An aspartate in a long surface loop is the most distinctive residue of this site, with the starting binder setting tyrosine hydroxyls and an arginine around its carboxylate. The target is a C_GCAxxG_C_C family protein from Coriobacteriaceae (possibly a single domain of it), and the binder is a 94-residue helical minibinder. All structures and outcomes here were computed, and none was measured in an assay.

Target sequence: MTTSDIQSRSDDLARTAVTLRAERGFNCAQAVACALAPEVGADFEACYLLSEGFGAGMGGHQETCGAISGAVMALSHLNSSGTETSGTTKVATYRLVHELVQRFGEMNGTTRCAELKGIGCDHDPLRSCPGCIEDAVRIAVDIIARREPAE

Starting binder: GFPLRPLTPEQQARFERQISPEARRAFLEKVRPEYEAYLERVAAAGSGEEVAAAYRRFAKAFNQELLRVAQEQGADGDDYPDQYTGLRLELEGL

Predicted structure:
């Protein structure tokens, strides 16, 4: 399977992530990381366990949206070369993550959980939780698809 | 804007389990005067800027009180938008 094939599944992957949250009680980080796990060769259970603390803007709503954090985990797993060649891929991984964060922020006005949900704010919620999940998945899928063109 | 849509039966049930009837009633009693003041400011407003400022004042009061109540009730922070929607609909009588 080529990375261009993942682009054709973007809507299905976004729907899978939304369903994991809605039907199985995953938080936004768990939903995105776990939906993308098969695509990046990550272990589904490990993604669930490691991402839990990134929900609710890292527990207090003040930090990064969990949907973004879940997508970061997937991109990191995909792009990192691992410990056998440690220190060699982190800058390239930062570029992928920076693009994700920049595109999400341009689309939604912010990357912060509290601001997106309107928690304690002087404005309405800026994006629904399913919307944040869909946006993060679709941006991540686009980044993955462009990273490794078909041979 | 963020559209207010009815909660699904499952969302509604979850919301009601997380925020007790007593807490919802107390929330509405505290926030309703802010909502009524907002409506009066809009009626008297001479510009869109005045309408927007009135809304920001109401939204701040609403969201600050919801945060306080949700924390007090131990509500799931991931469900804040459903809590927001549920209480907005009750406040507006929809």
């Amino acid at each position: 399977m080529t990375t261009s094939d993942i682009q054709s599944r973007s809507d299905d992957l976004a729907r899978t992530a939304v369903t994991l949250r809605a039907e199985r009680g995953f938080n936004c980080a768990q939903a995105v990381a776990c939906a993308l796990a098969p695509e990046v060769g990550a272990d589904f259970e490990a993604c669930y366990l490691l991402s839990e603390g990134f929900g609710a803007g890292m527990g207090g709503h003040q930090e990064t949206c969990g949907a973004i954090s879940g997508a970061v985990m997937a991109l990191s797993h995909l792009n990192s070369s691992g410990t056998e060649t440690s220190g060699t891929t982190k800058v390239a991984t930062y570029r992928l993550v920076h693009e994700l964060v920049q595109r999400f922020g341009e689309m939604n006005g912010t990357t912060r959980c509290a601001e997106l949900k309107g928690i304690g704010c002087d404005h309405d919620p800026l994006r629904s939780c399913p919307g944040c999940i869909e946006d993060a998945v679709r941006i991540a899928v686009d980044i993955i698809a462009r990273r490794e063109p078909a041979e | 804007g963020f559209p207010l849509r009815p909660l699904t039966p499952e969302q509604q049930a979850r919301f009601e389990r997380q925020i007790s009837p007593e807490a919802r009633r107390a929330f509405l009693e505290k926030v309703r005067p802010e909502y009524e003041a907002y409506l009066e400011r809009v009626a008297a407003a001479g510009s869109g800027e005045e309408v927007a400022a009135a809304y920001r004042r109401f939204a701040k009061a609403f969201n600050q009180e919801l945060l306080r109540v949700a924390q007090e009730q131990g509500a799931d922070g991931d469900d804040y938008p459903d809590q927001y929607t549920g209480l907005r609909l009750e406040l507006e009588g929809l």

That aspartate is the target's D124, met by the binder's Y55, Y84 and R88. The binder's third helix ran along the same loop, with K60 and N63 hydrogen bonding to its backbone, while binder D78 and D79 formed salt bridges with target K117 and R21, respectively. Substitutions were always made in the binder, on the best design so far, which I call the template.

Trial 1, A59R+D78Q, gave a large predicted loss. No reliable pose emerged, so there were no new contacts to read. A59, in the third helix, had sat against target D122 and H123, where arginine may be too bulky, and glutamine in the binder's loop gave up the charge that D78 had paired with K117. Either could have been responsible.

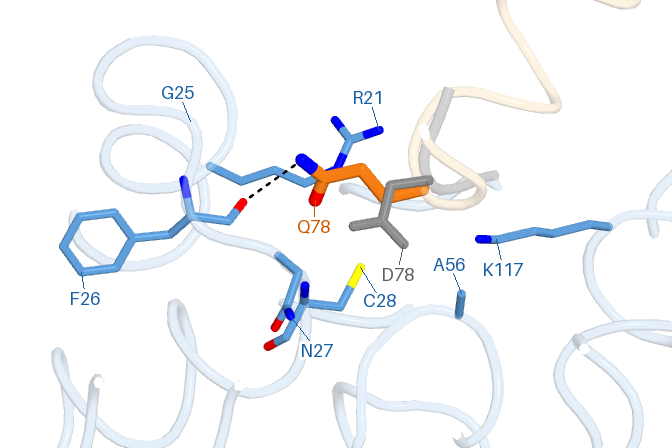
D78Q beside target R21, N27, A56 and K117, with the old side chain in gray, the new one in orange and target residues in blue. In every panel, a dashed line is a polar contact in that particular model; the discussion ignores those that don't recur across predictions.

Trial 2 was R56F+Y84H, and the predicted loss was large. R56 had rested against the target's acidic D122, which phenylalanine only grazed. In the fourth helix, the shorter histidine stayed against target D124 and P125 but lacked tyrosine's hydrogen bond to D124. The binder's K60 and N63 also lost backbone hydrogen bonds to G120 and G118, suggesting a looser fit along the loop.

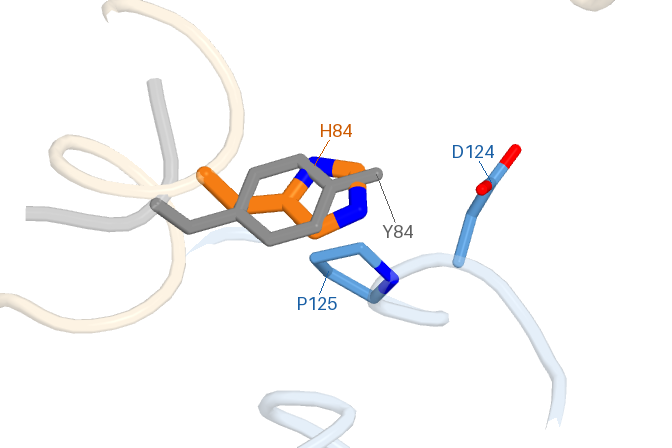
Y84H next to target D124 and P125.

In trial 3, K30R+G86A produced a predicted gain and became the template. Neither position, in the second and fourth helices respectively, touched the target steadily before or after. Binder Y84 settled closer against D124 and K60 drew away from target C121, which hardly explains the result. Alanine favors a helix more than glycine does, so a steadier fourth helix is one possibility.

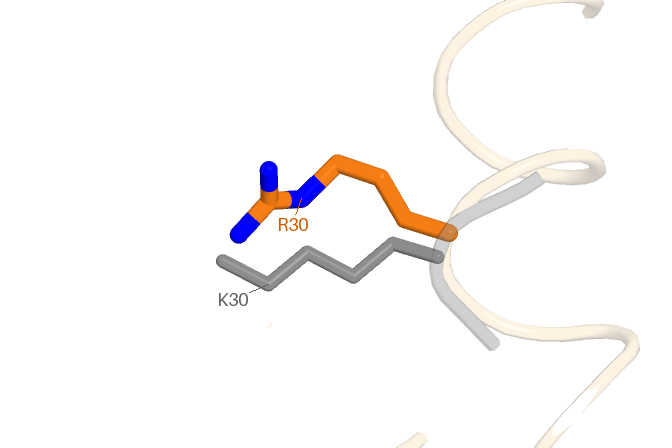
K30R, with no target residue close enough to be drawn.

Trial 4 combined A44R+V69L+G77L+E90Q for a predicted gain, and all four were carried forward. Only loop position 77 reached the target. Glycine had merely brushed H61 and K117, whereas leucine lay against H61, plausibly burying some of its ring. The three helix substitutions made no steady contact, but they cannot be denied a share of the credit.

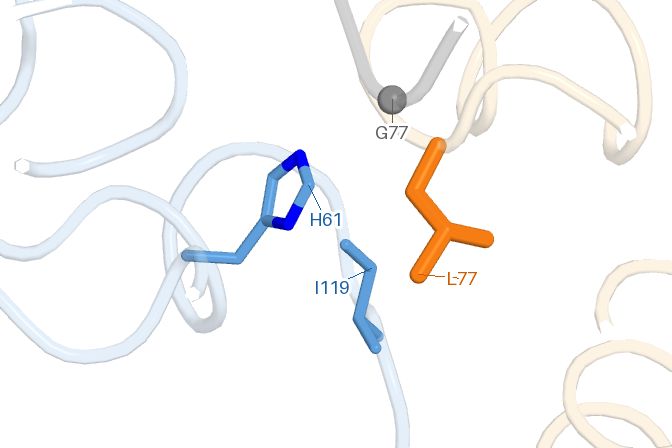
G77L near target H61 and I119.

With L77D+D78Y, trial 5 showed a predicted loss. Aspartate at 77 stayed against target H61 and added a hydrogen bond to it. D78 had been hydrogen bonding to H61 in this template, and tyrosine gave that up, bonding to target R21 through its backbone instead. Moving the carboxylate one position along apparently did not make up for replacing both original side chains.

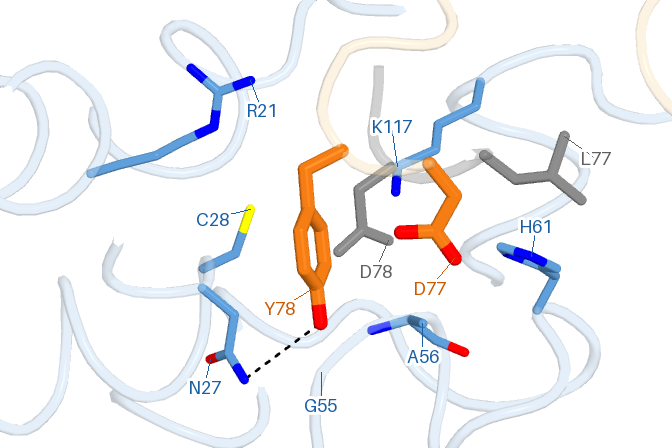
L77D+D78Y among target R21, N27, A56, H61 and K117.

Trial 6, A59R+Y84F, came out as a large predicted loss. Arginine made a salt bridge with target D124 but left alanine's contacts with D122 and H123, and F84 had no steady contact at all. Binder K60 and N63 lost their hydrogen bonds to the G120 and H123 backbones. My inference is that a long side chain at 59 props the helix away from the loop, at a cost the new charge pair cannot cover.

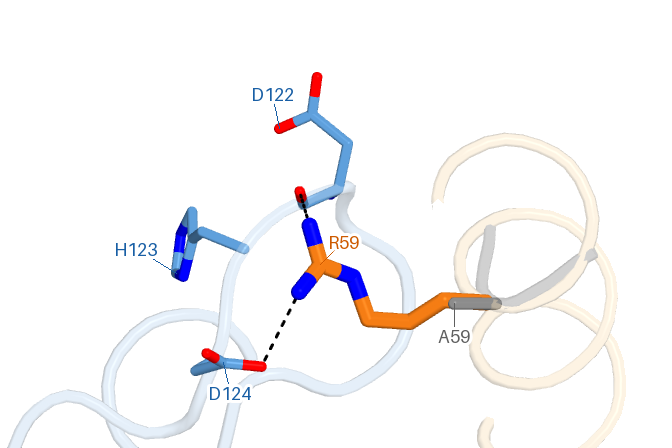
A59R beside target D122, H123 and D124, with the old binder laid onto the new pose.

For trial 7, K60R+N63D+L67M+L77Q, the result was a large predicted loss. The complex could not be modelled with confidence. In the template, K60 had bonded to the backbone of target G120 and N63 to that of C121 and H123, while the leucines covered I119 and H61. N63D is a chemical suspect, because aspartate cannot donate a hydrogen bond as asparagine's amide can, though it was not tested alone.

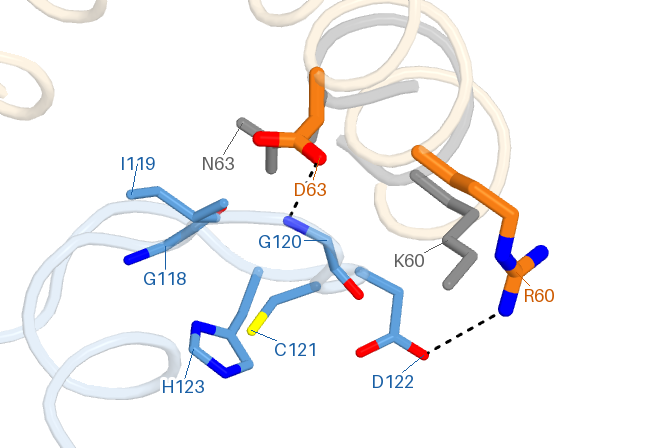
K60R and N63D along the target loop from G118 to H123.

Trial 8 introduced R14H+R32L, a predicted gain that made it the new template. R14, in the first helix, had been close to the target's R21, placing like charges together. Histidine is shorter and mostly neutral, and it made no steady contact, so relief of repulsion is a reasonable reading. Position 32, in the second helix, stayed off the interface and may have contributed indirectly.

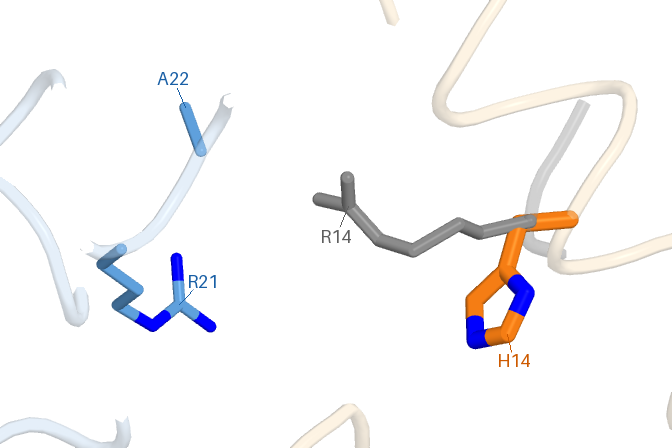
R14H near target R21 and A22.

A large predicted loss followed F2K+N63E+D78E+R88K in trial 9. Near the binder's N-terminus, F2 had covered target P125, R127 and S128, while lysine only skimmed D124. E63 bonded to the G120 backbone in place of C121 and H123. E78 gained a salt bridge with R21 and backbone hydrogen bonds to C28 and A56, and K88 kept the bridge to D124. However, the pose shifted and binder A59 came off D122 and H123, so the new bonds seem to have been poor compensation for the original fit.

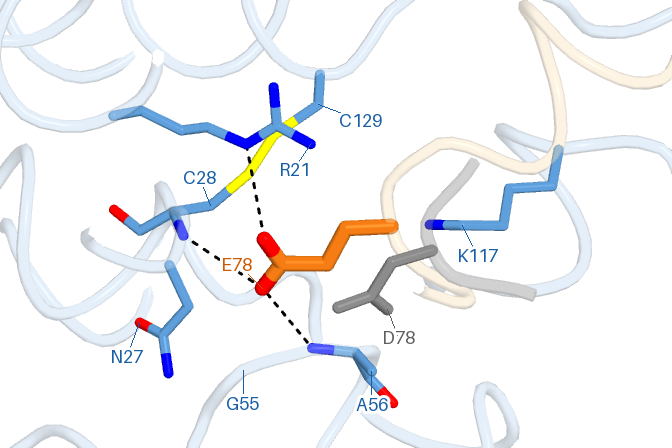
D78E among target R21, N27, C28, A56 and K117.

Trial 10 tried A59F+D78L and returned a large predicted loss. No dependable binding arrangement was found. Phenylalanine probably needed more room than alanine had beside target D122 and H123, and leucine could not reproduce D78's hydrogen bond to H61. The two effects could not be separated.

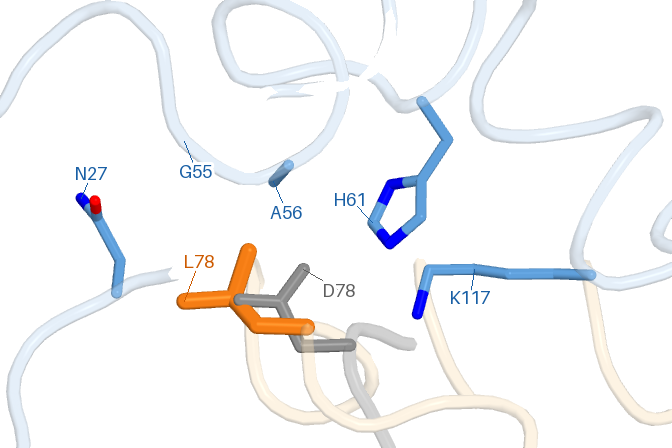
D78L near target N27, A56, H61 and K117.

F2Q+D78H, in trial 11, led to a predicted loss. Glutamine left the patch around target P125 uncovered, presumably a surface better suited to an aromatic ring. Histidine at 78 hydrogen bonded to R21 and touched N27 and C129, but gave up aspartate's contacts with A56 and H61.

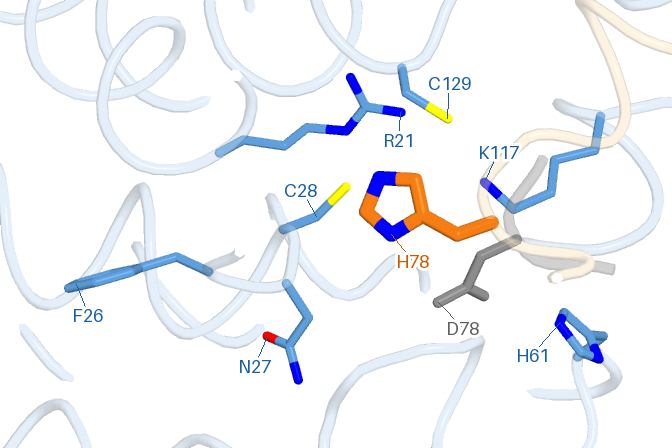
D78H among target R21, N27, H61, K117 and C129.

Trial 12 made Y55S+N63T+L67M+Y80F, with a large predicted loss. Serine in the third helix no longer reached target D124, and threonine kept the backbone bond to C121 but not to H123. Binder K60 also lost its bond to G120. M67 still met I119 and F80 still lay along K117, G118 and I119, which points toward the shortened side chains at 55 and 63 as the likelier cause.

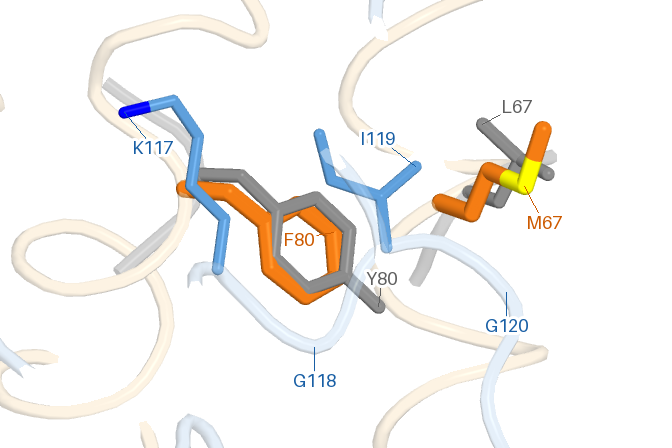
L67M and Y80F against target K117, G118, I119 and G120.

In trial 13, K60N+Y80Q resulted in a predicted loss. Asparagine remained beside target D122 but lost lysine's hydrogen bond to the G120 backbone, along with its positive charge. Q80 touched only I119, where the tyrosine ring had also spanned K117 and G118. Binder Q64 picked up a bond to G120, evidently without making up the difference.

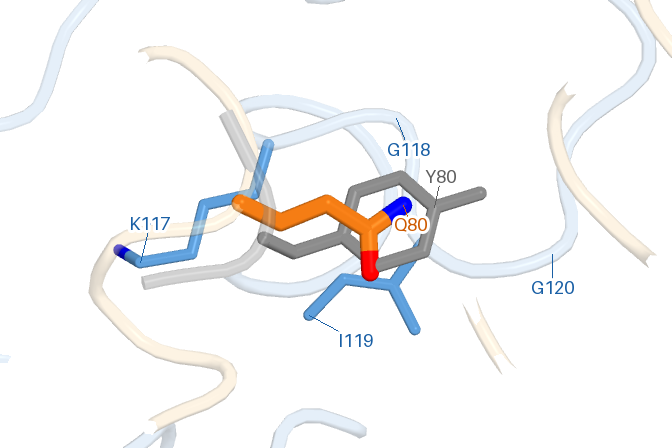
Y80Q beside target K117, G118, I119 and G120.

Trial 14, Y84F+R88L, left predicted binding about unchanged, and the template was kept. Both the hydrogen bond from 84 and the salt bridge from 88 to target D124 disappeared, while the phenyl ring stayed against D124 and P125. Those polar bonds may be worth little, perhaps because water competes for them. The result also makes A59R the more probable cause of the loss in trial 6.

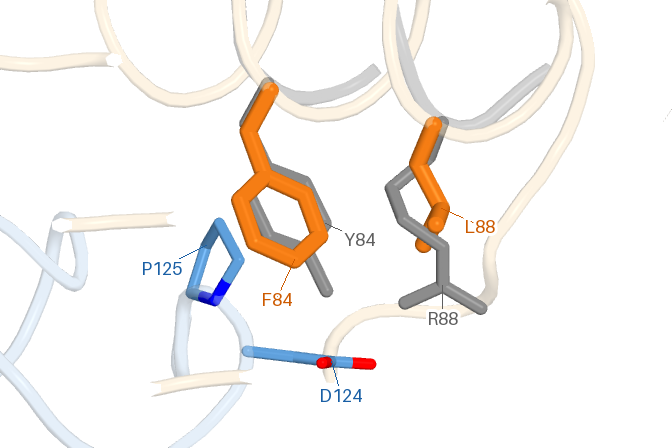
Y84F+R88L next to target D124 and P125.

Trial 15 was K60Q+L67I+D78E+Y80S, for a large predicted loss. The modelling yielded no trustworthy pose. Serine removed the ring that had covered target K117 to I119, and isoleucine reshaped the other side chain touching I119. The residues bonding to G120 and H61 changed too, so no single cause can be assigned.

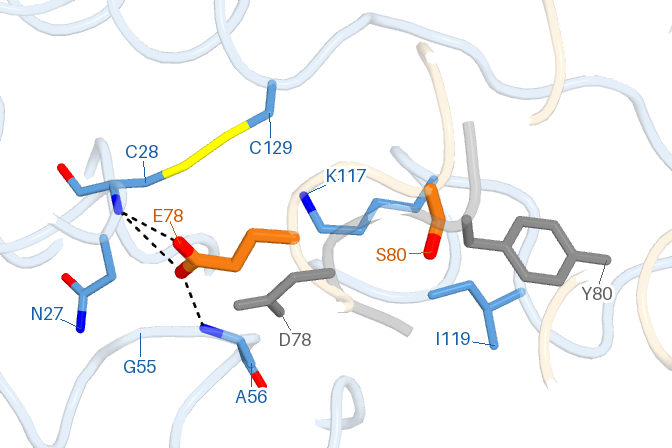
D78E and Y80S near target N27, A56, K117, I119 and C129.

The best design overall was the template from trial 8, carrying R14H+K30R+R32L+A44R+V69L+G77L+G86A+E90Q. It had a confidently modelled interface and a large predicted gain over the start.

Final binder: GFPLRPLTPEQQAHFERQISPEARRAFLERVLPEYEAYLERVARAGSGEEVAAAYRRFAKAFNQELLRLAQEQGADLDDYPDQYTALRLQLEGL

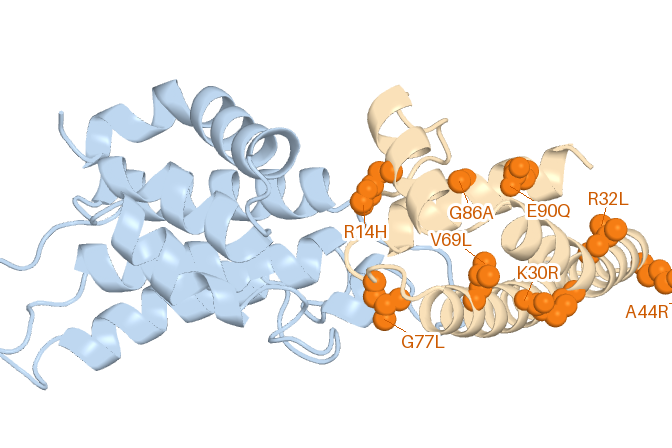
The whole final complex, with the target in pale blue, the binder in pale orange and side chains that differ from the start as orange spheres.

For this target, the predictions favor a helix lying close along the loop from K117 to D124. On the binder, that means a small residue at 59, and side chains that can hydrogen bond to the loop's backbone, as K60 and N63 did. They also favor nonpolar cover from F2 near target P125, L67 and an aromatic 80 at I119, and L77 at H61. Around D124, Y55 and a six-membered ring at 84 look worth keeping, whereas the hydroxyl at 84 and the charge at 88 appeared dispensable.

The things to avoid are bulk at 59, replacing N63 or D78, swapping the rings at 2, 55 or 80 for polar side chains, and an arginine at 14 facing target R21. Every substitution was tested in combination, so each of these preferences is an inference from the predictions.